The target is a bacterial NIL domain-containing protein, possibly just one domain of it: MVKRQLELIYPTDLIKEPVIYQMSKAIDVVFNIRRAKVTAKTGEIVLELEAENDKILDQAVQFLARKGVTVEPVTGTTVES

The starting binder is an antibody Fv: VH: QVQLQESGPGLVKPSETLSLTCTVSGFSIELTFWHWVRQAPGKGLEWLGVIRSNGYTKYNTPFTSRLTISVDTSKNQFSLKLSSVTAADTAVYYCARDYYRALDHWGQGTLVTVSS VL: EIVLTQSPDFQSVTPKEKVTITCRASQSVLDILHWYQQKPDQSPKLLIKHASDLMSGIPSRFSGSGSGTDFTLTINSLEAEDAATYYCQQYLYTLWTFGQGTKLEIK

Computed backbone of the complex, before any changes:
Amino acid sequence: MVKRQLELIYPTDLIKEPVIYQMSKAIDVVFNIRRAKVTAKTGEIVLELEAENDKILDQAVQFLARKGVTVEPVTGTTVES
Amino acid sequence: QVQLQESGPGLVKPSETLSLTCTVSGFSIELTFWHWVRQAPGKGLEWLGVIRSNGYTKYNTPFTSRLTISVDTSKNQFSLKLSSVTAADTAVYYCARDYYRALDHWGQGTLVTVSS
Amino acid sequence: EIVLTQSPDFQSVTPKEKVTITCRASQSVLDILHWYQQKPDQSPKLLIKHASDLMSGIPSRFSGSGSGTDFTLTINSLEAEDAATYYCQQYLYTLWTFGQGTKLEIK
């Protein structure tokens, strides 16, 4: 079993879509929400994923990105303005 | 119809700040992410950065110290400031809509020349 | 940084020929790659999403394939209007990059 933490940043019109549920039904991955800031206009979630191997975790990243969610590894550095 | 239009000075002196505004019509700036991309004459496309209306930004690594992207939701606009410019910053600057992780609408581009 | 290297940089082609353009990533980008077309003096136009998904209104002579590090854009029967520069672009995470471009000219 392997784990990966991802920051998910939603476009506003995707916030009402059950993207994480859809991911969990399509891909054999377990998820835990570590942090969340979710309002009518903001969707920012830190998700911890656990799967058998990194290939399955890559499928989850691919699923989220294809849905239109911005995905970033938690260990990455971002510049805020 | 979604339309994007870049505006700002076409000539900037070295060491000064390049400032551009993108005006968005036909779509609310609050609904998605917005990008700046530039293209030096005869060269390829270079991604500069992204903004969302809540203040989230990400800048391409070479520009993190010089680039600021901001949004004005009341005017349905977002803007670019690039400080300490040199001749290497001469380019056509494009704004673009990120719709579900794809740049599906682009402005017509504006040439900014850095010249002393 | 994920570097995308396109091949060739430039190609002079005859109408009706099959054209193949490649894009190689410095690390796997899964299928998280787009193709853009830019005609002279115009803005880029989104051509293909997610390596293989043709945008609405794009002629069926265009196709894309690949995943991981190797991607291909194919034009099965080139038309004169396809003279343009083509860019691949990866969007795996928040740091986006473009390939250097492939310019096609018609003879």

The site spans target strand residues I9 and T70 to E72, the stretch from Y10 to D13, a loop carrying K41 and T42, and a helix face from D58 to K67 leading into G68 and V69. All structures and binding outcomes here are computed predictions, not measurements.

Each candidate is made from the running best, initially the starting binder, and ranked against it. Only improvements are carried forward. Numbering is sequential along each chain, and binder residues are marked heavy-chain or light-chain.

Q: Light-chain Y93 in CDR-L3 rests against target V71, E72 and P73. Good or bad for binding: Y93N?

A: Bad, by prediction. Asparagine only grazes target V71, and heavy-chain R101 loses its hydrogen bond to target T70. The small amide probably cannot cover the strand as the ring does.

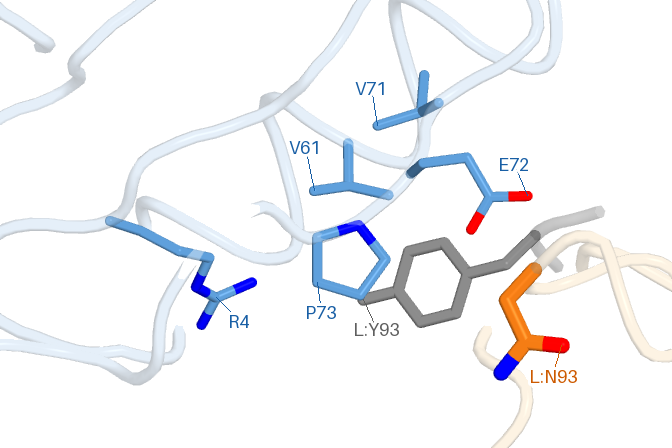
Light-chain Y93N, with the old side chain gray, the new one orange, and target residues including V71, E72 and P73 blue. In every panel, a dashed line is a polar contact in that particular model; the text counts only contacts that most of the models share.

Q: Heavy-chain Y100 in CDR-H3 hydrogen-bonds to target D13 and contacts D13, L14 and G68. Is Y100Q likely to hurt the interaction?

A: No, it is predicted to help, and this candidate becomes the running best. Glutamine only brushes target A65 to G68. Heavy-chain L31 gains packing and a backbone hydrogen bond with target D13, and heavy-chain R52 gains a salt bridge with target E44, although some other contacts with target T12 and E44 go. Removing the ring may let neighbouring loops settle more comfortably.

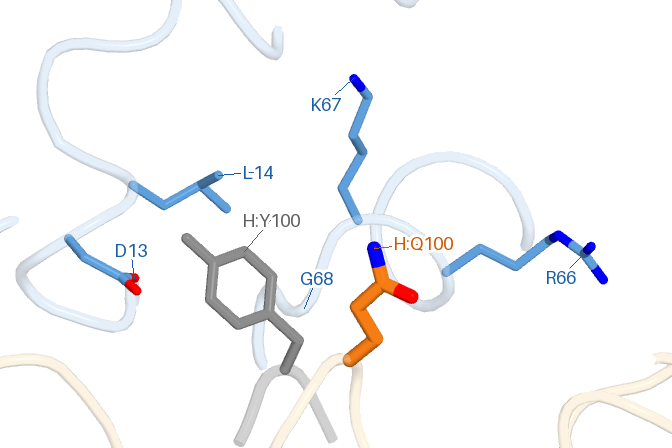
Heavy-chain Y100Q beside target D13, L14 and R66 to G68.

Q: Heavy-chain F33 in CDR-H1 lies against target I9, Y10 and P11, while heavy-chain N54 in CDR-H2 hydrogen-bonds to target T42. If F33Y and N54I were made together, would binding suffer?

A: Yes, predicted binding suffers. Tyrosine hydrogen-bonds to target T70 and the I9 backbone, but keeps only P11 as a packing partner. Isoleucine exchanges the bond to target T42 for contact with K41. The new bonds may not repay what is lost, though neither mutation can be blamed alone.

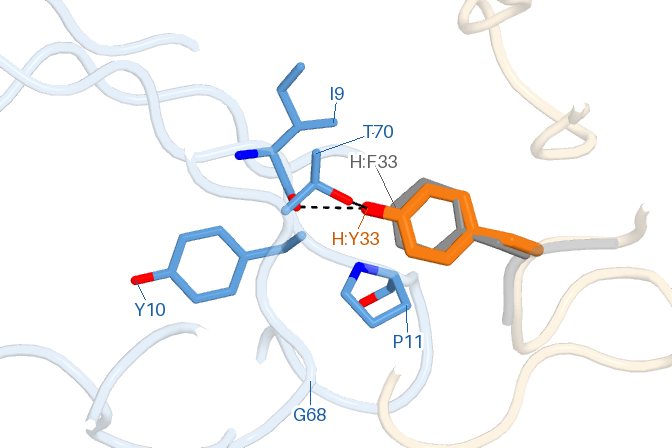
Heavy-chain F33Y among target I9, Y10, P11 and T70.

Q: Light-chain L30 in CDR-L1 sits on the target helix at D58, V61 and Q62. Good or bad for binding: L30Y?

A: Bad, as modelled. Tyrosine adds a hydrogen bond to target D58 but leaves V61, and light-chain D31 loses its packing and backbone hydrogen bond with target Q62. The larger ring probably disturbs how the loop fits the helix.

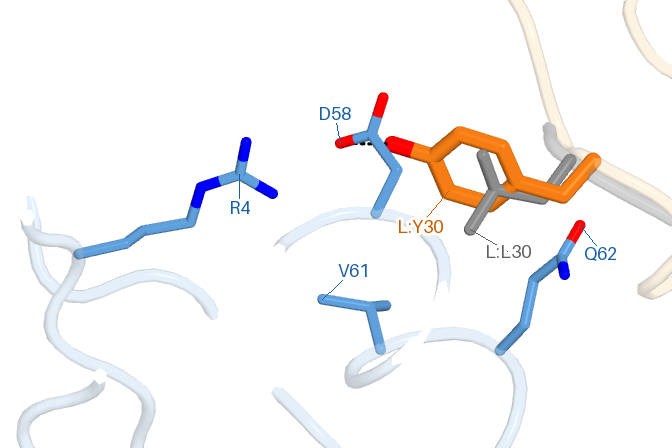
Light-chain L30Y beside target D58, V61 and Q62.

Q: Heavy-chain F33 covers target I9, Y10 and P11. Could you say whether F33H is likely to hurt the interaction?

A: Yes, it is predicted to hurt. Histidine retains only target P11. Heavy-chain S53 gains hydrogen bonds to target T12, but heavy-chain R52 and N54 lose polar links to target Y10, E44 and T42. A smaller, more polar ring seems a poorer match for this largely nonpolar patch.

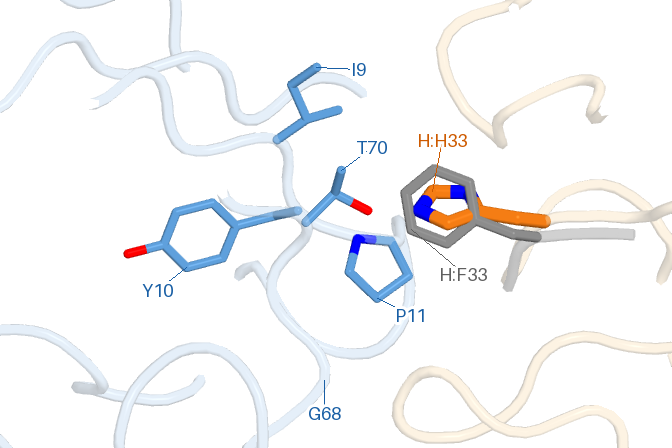
Heavy-chain F33H with target I9, Y10 and P11.

Q: Heavy-chain Y56 in CDR-H2 leans on target I9. If Y56W were made, would binding suffer?

A: No, predicted binding holds about steady, and tyrosine stays. Tryptophan also contacts target I9, with small shifts elsewhere. Either aromatic ring apparently supplies enough surface, so extra bulk earns nothing.

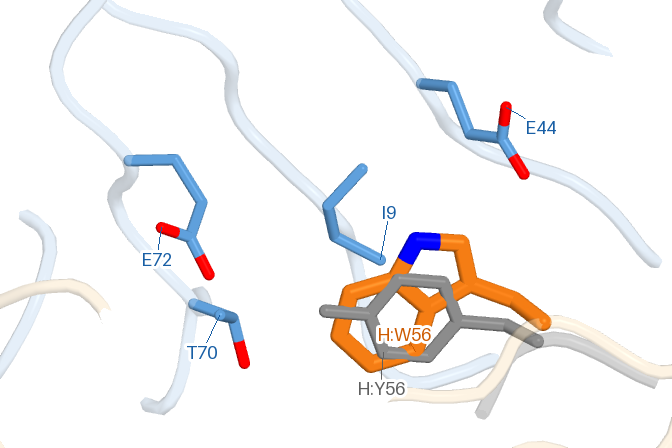
Heavy-chain Y56W near target I9, E44, T70 and E72.

Q: Heavy-chain F33 presents its ring to target I9, Y10 and P11. Good or bad for binding: F33M?

A: Bad, with a large predicted loss. Methionine holds only target I9, and heavy-chain L31 loses its packing and backbone hydrogen bond with target D13. Hydrophobicity alone appears insufficient, since a flexible chain lacks the ring's broad, flat face.

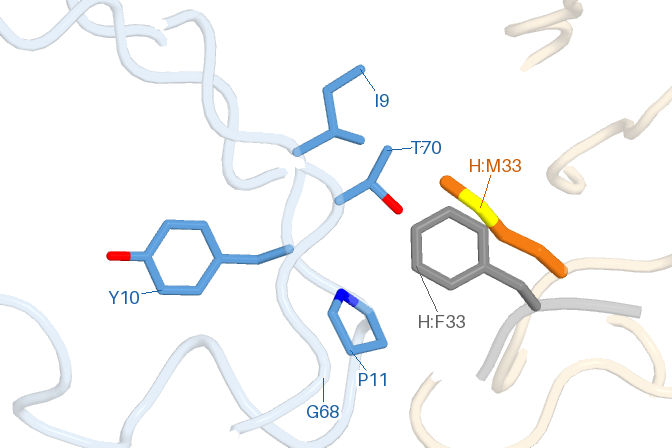
Heavy-chain F33M beside target I9, Y10 and P11.

Q: Light-chain D31 in CDR-L1 forms a salt bridge with target R66, and both contacts and hydrogen-bonds to target Q62. Is D31R likely to hurt the interaction?

A: No, the modelled interaction stays about the same, and aspartate remains. Arginine loses the salt bridge and the side-chain hydrogen bond, yet keeps the packing and backbone bond with target Q62. Backbone placement may matter more here than charge.

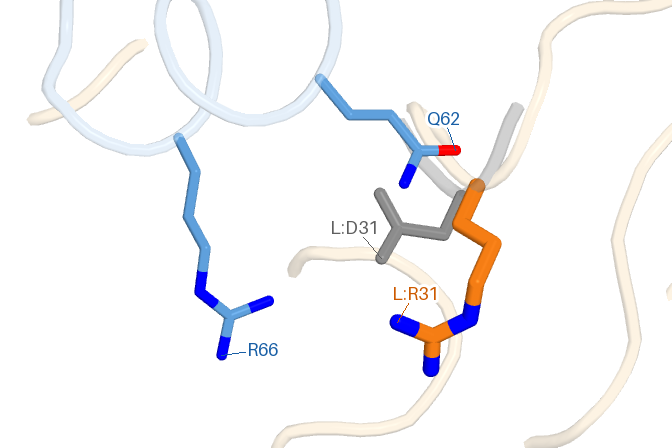
Light-chain D31R with target Q62 and R66.

Q: Heavy-chain F33 touches target I9, Y10 and P11. If F33Q were made, would binding suffer?

A: Yes, predicted binding suffers greatly. Glutamine leaves all three and merely skims target T70, while heavy-chain R52 loses its links to target Y10 and E44. A flexible, polar side chain probably leaves the patch poorly covered.

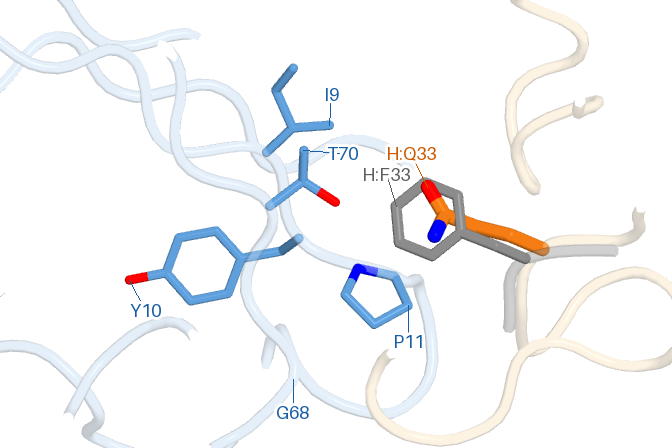
Heavy-chain F33Q among target I9, Y10, P11 and T70.

Q: In CDR-H2, heavy-chain R52 hydrogen-bonds to the target Y10 backbone and pairs with target E44, while heavy-chain N54 hydrogen-bonds to target T42. Good or bad for binding: R52L with N54S?

A: Good, by prediction, and both mutations join the running best. Leucine lightly touches target I9 to T12, and serine just reaches target K41, T42 and E44. These sparse contacts do not explain the gain. Burying arginine may cost more than its bonds return, but the pair does not reveal which mutation helps.

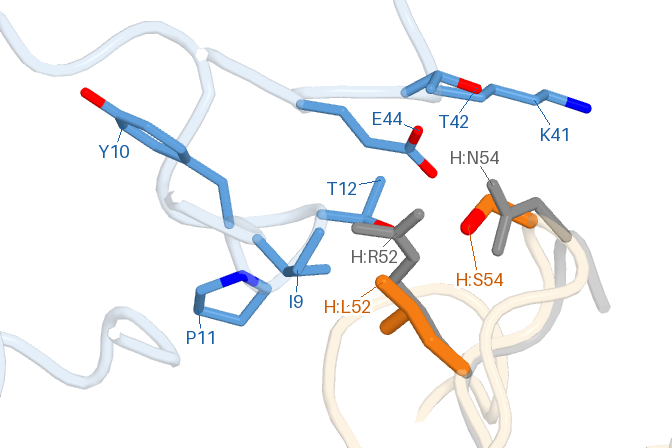
Heavy-chain R52L and N54S near target I9 to T12, K41, T42 and E44.

Q: Light-chain L30 fits against target D58, V61 and Q62. Could you say whether L30S is likely to hurt the interaction?

A: Yes, it is expected to hurt. Serine scarcely reaches target D58 and Q62, and light-chain D31 loses its backbone hydrogen bond to target Q62. Serine and tyrosine both give up that bond and target V61, suggesting that a medium-sized aliphatic side chain seats this loop best.

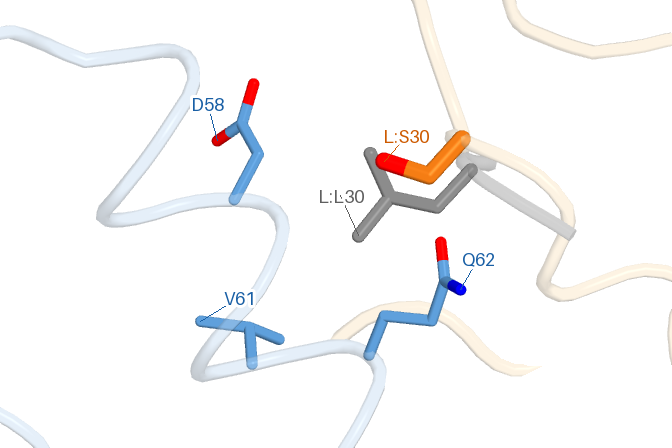
Light-chain L30S beside target D58, V61 and Q62.

Q: Light-chain L95 in CDR-L3 has no lasting contact with the target. If L95P were made, would binding suffer?

A: No, computed binding is about level, so leucine stays. Proline also stays off the target. Light-chain T94 gains hydrogen bonds to target E72 and light-chain W96 meets target T70, while light-chain Y93 and heavy-chain Y56 lose contacts. These shifts may roughly cancel.

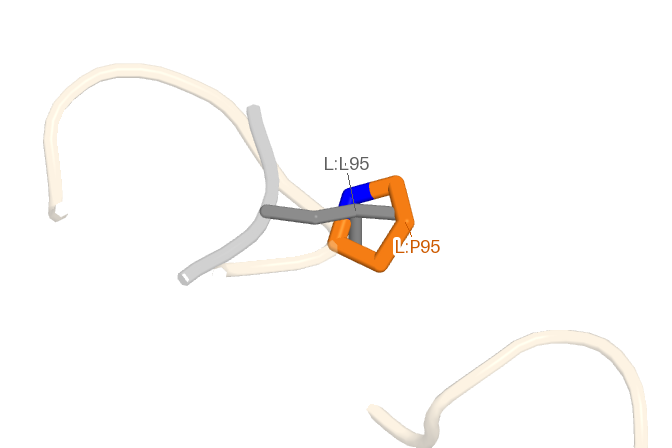
Light-chain L95P, with no target residue close enough to be drawn.

Q: Heavy-chain E30 in CDR-H1 forms a salt bridge with target K41, and its backbone hydrogen-bonds to target T12. Good or bad for binding: E30D?

A: Neither, as predicted, and glutamate stays. The shorter aspartate loses the salt bridge but preserves the backbone bond, which suggests the bridge contributes little.

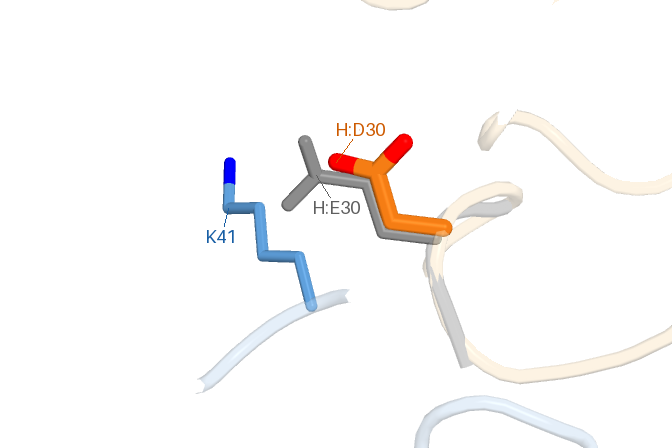
Heavy-chain E30D beside target K41.

Q: Heavy-chain F33 now contacts target T70 as well as I9, Y10 and P11. Is F33S likely to hurt the interaction?

A: Yes, the predicted damage is large. Serine makes no persistent target contact, and heavy-chain Y56 loses its hydrogen bond to target E72, although light-chain T94 gains one. Methionine, glutamine and serine all cost more than histidine, pointing to a need for a flat ring, preferably a nonpolar one.

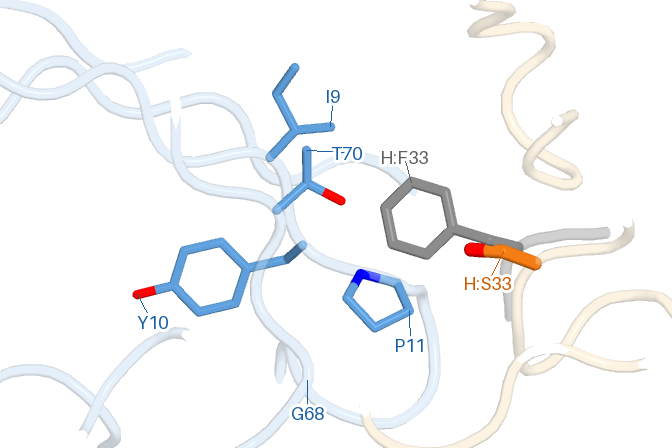
Heavy-chain F33S among target I9, Y10, P11 and T70.

Q: Light-chain Y91 in CDR-L3 hydrogen-bonds to the backbone of target V71. If Y91G were made, would binding suffer?

A: No, predicted binding actually improves, and the mutation enters the running best. Glycine has no stable target contact. Light-chain I32 gains contact with target R66, while light-chain Y93 loses packing against target V61 and P73. Extra room or backbone freedom may ease the fit, but the contacts give no clear explanation.

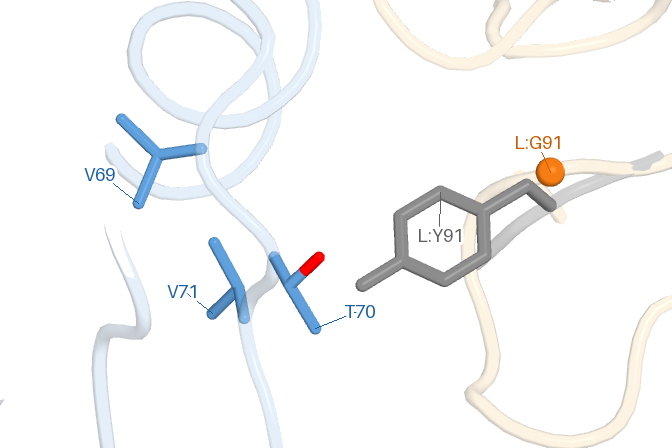
Light-chain Y91G near target V69, T70 and V71.

Q: In this running best, heavy-chain E30 still pairs with target K41 and bonds through its backbone to target T12. Good or bad for binding: E30D in this setting?

A: Neither, by prediction, so glutamate remains. Again the salt bridge disappears and the backbone bond survives, supporting the inference that this charge pair is dispensable.

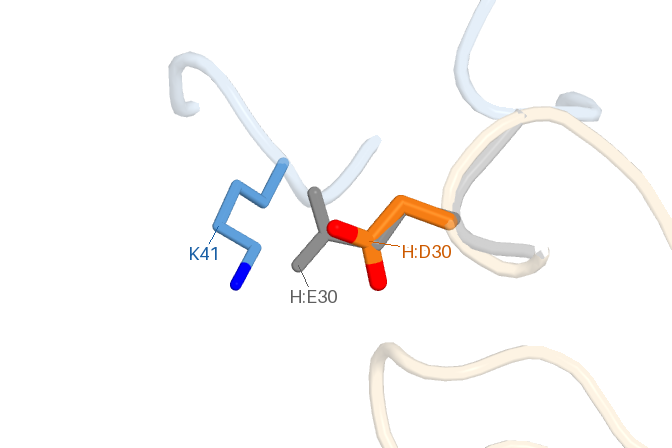
Heavy-chain E30D with target K41.

Q: Heavy-chain Y56 contacts target I9 and hydrogen-bonds to target E72, while heavy-chain Q100 skims target A65 to G68. Are Y56S and Q100Y together likely to hurt the interaction?

A: Yes, they are predicted to hurt. Serine loses both contacts, and the restored tyrosine lies against target K67. Lost aromatic cover and renewed bulk in CDR-H3 could each contribute. The earlier gain from heavy-chain Y100Q makes the latter plausible, but this candidate cannot separate them.

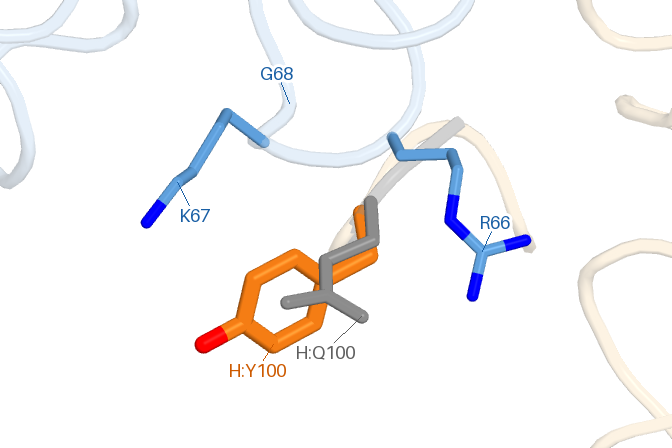
Heavy-chain Q100Y beside target R66, K67 and G68.

Q: Heavy-chain L52 makes only glancing contact with target I9 to T12. If L52S were made, would binding suffer?

A: No, modelled binding holds about steady, and leucine stays. Serine has no sustained target contact, so leucine's light touch probably adds little.

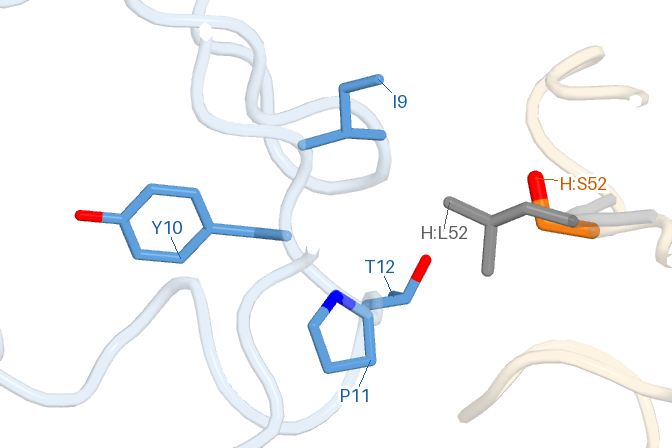
Heavy-chain L52S near target I9, Y10, P11 and T12.

The top-ranked candidate overall carries heavy-chain R52L, N54S and Y100Q with light-chain Y91G. Its predicted binding is far better than that of the starting binder, and its interface is modelled with confidence.

Its sequence is: VH: QVQLQESGPGLVKPSETLSLTCTVSGFSIELTFWHWVRQAPGKGLEWLGVILSSGYTKYNTPFTSRLTISVDTSKNQFSLKLSSVTAADTAVYYCARDYQRALDHWGQGTLVTVSS VL: EIVLTQSPDFQSVTPKEKVTITCRASQSVLDILHWYQQKPDQSPKLLIKHASDLMSGIPSRFSGSGSGTDFTLTINSLEAEDAATYYCQQGLYTLWTFGQGTKLEIK

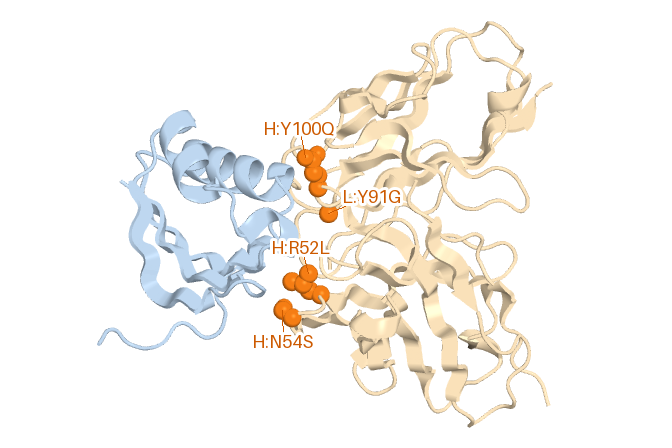
The whole final complex, with the target pale blue, the binder pale orange, and side chains that differ from the start as orange spheres.

Against this target, the predictions favor well-fitted nonpolar contacts at two places. Heavy-chain position 33 wants phenylalanine over target I9, Y10 and P11, and fares worst without a ring. Light-chain position 30 prefers leucine against target D58, V61 and Q62 to either a bulky ring or a small polar group. Tyrosine and tryptophan serve about equally at heavy-chain 56, beside target I9. Tyrosine beats asparagine at light-chain 93 in the starting binder, although its packing does not persist in the final model.

Around these, the backbones of heavy-chain E30 and L31 hold the target T12 and D13 segment, heavy-chain R101 lies across target A65, G68 and T70, and light-chain T94 hydrogen-bonds to target E72. Light-chain D31, I32, H50 and D53 gather around target R66. The salt bridges from heavy-chain E30 and light-chain D31 each appear dispensable when their backbone hydrogen bonds remain.

Elsewhere the predictions favor less bulk: glutamine over tyrosine at heavy-chain 100, glycine over tyrosine at light-chain 91, and leucine or serine at heavy-chain 52 together with serine at 54. They argue against keeping a large side chain merely because it makes a hydrogen bond, and against giving up snug nonpolar packing to gain one.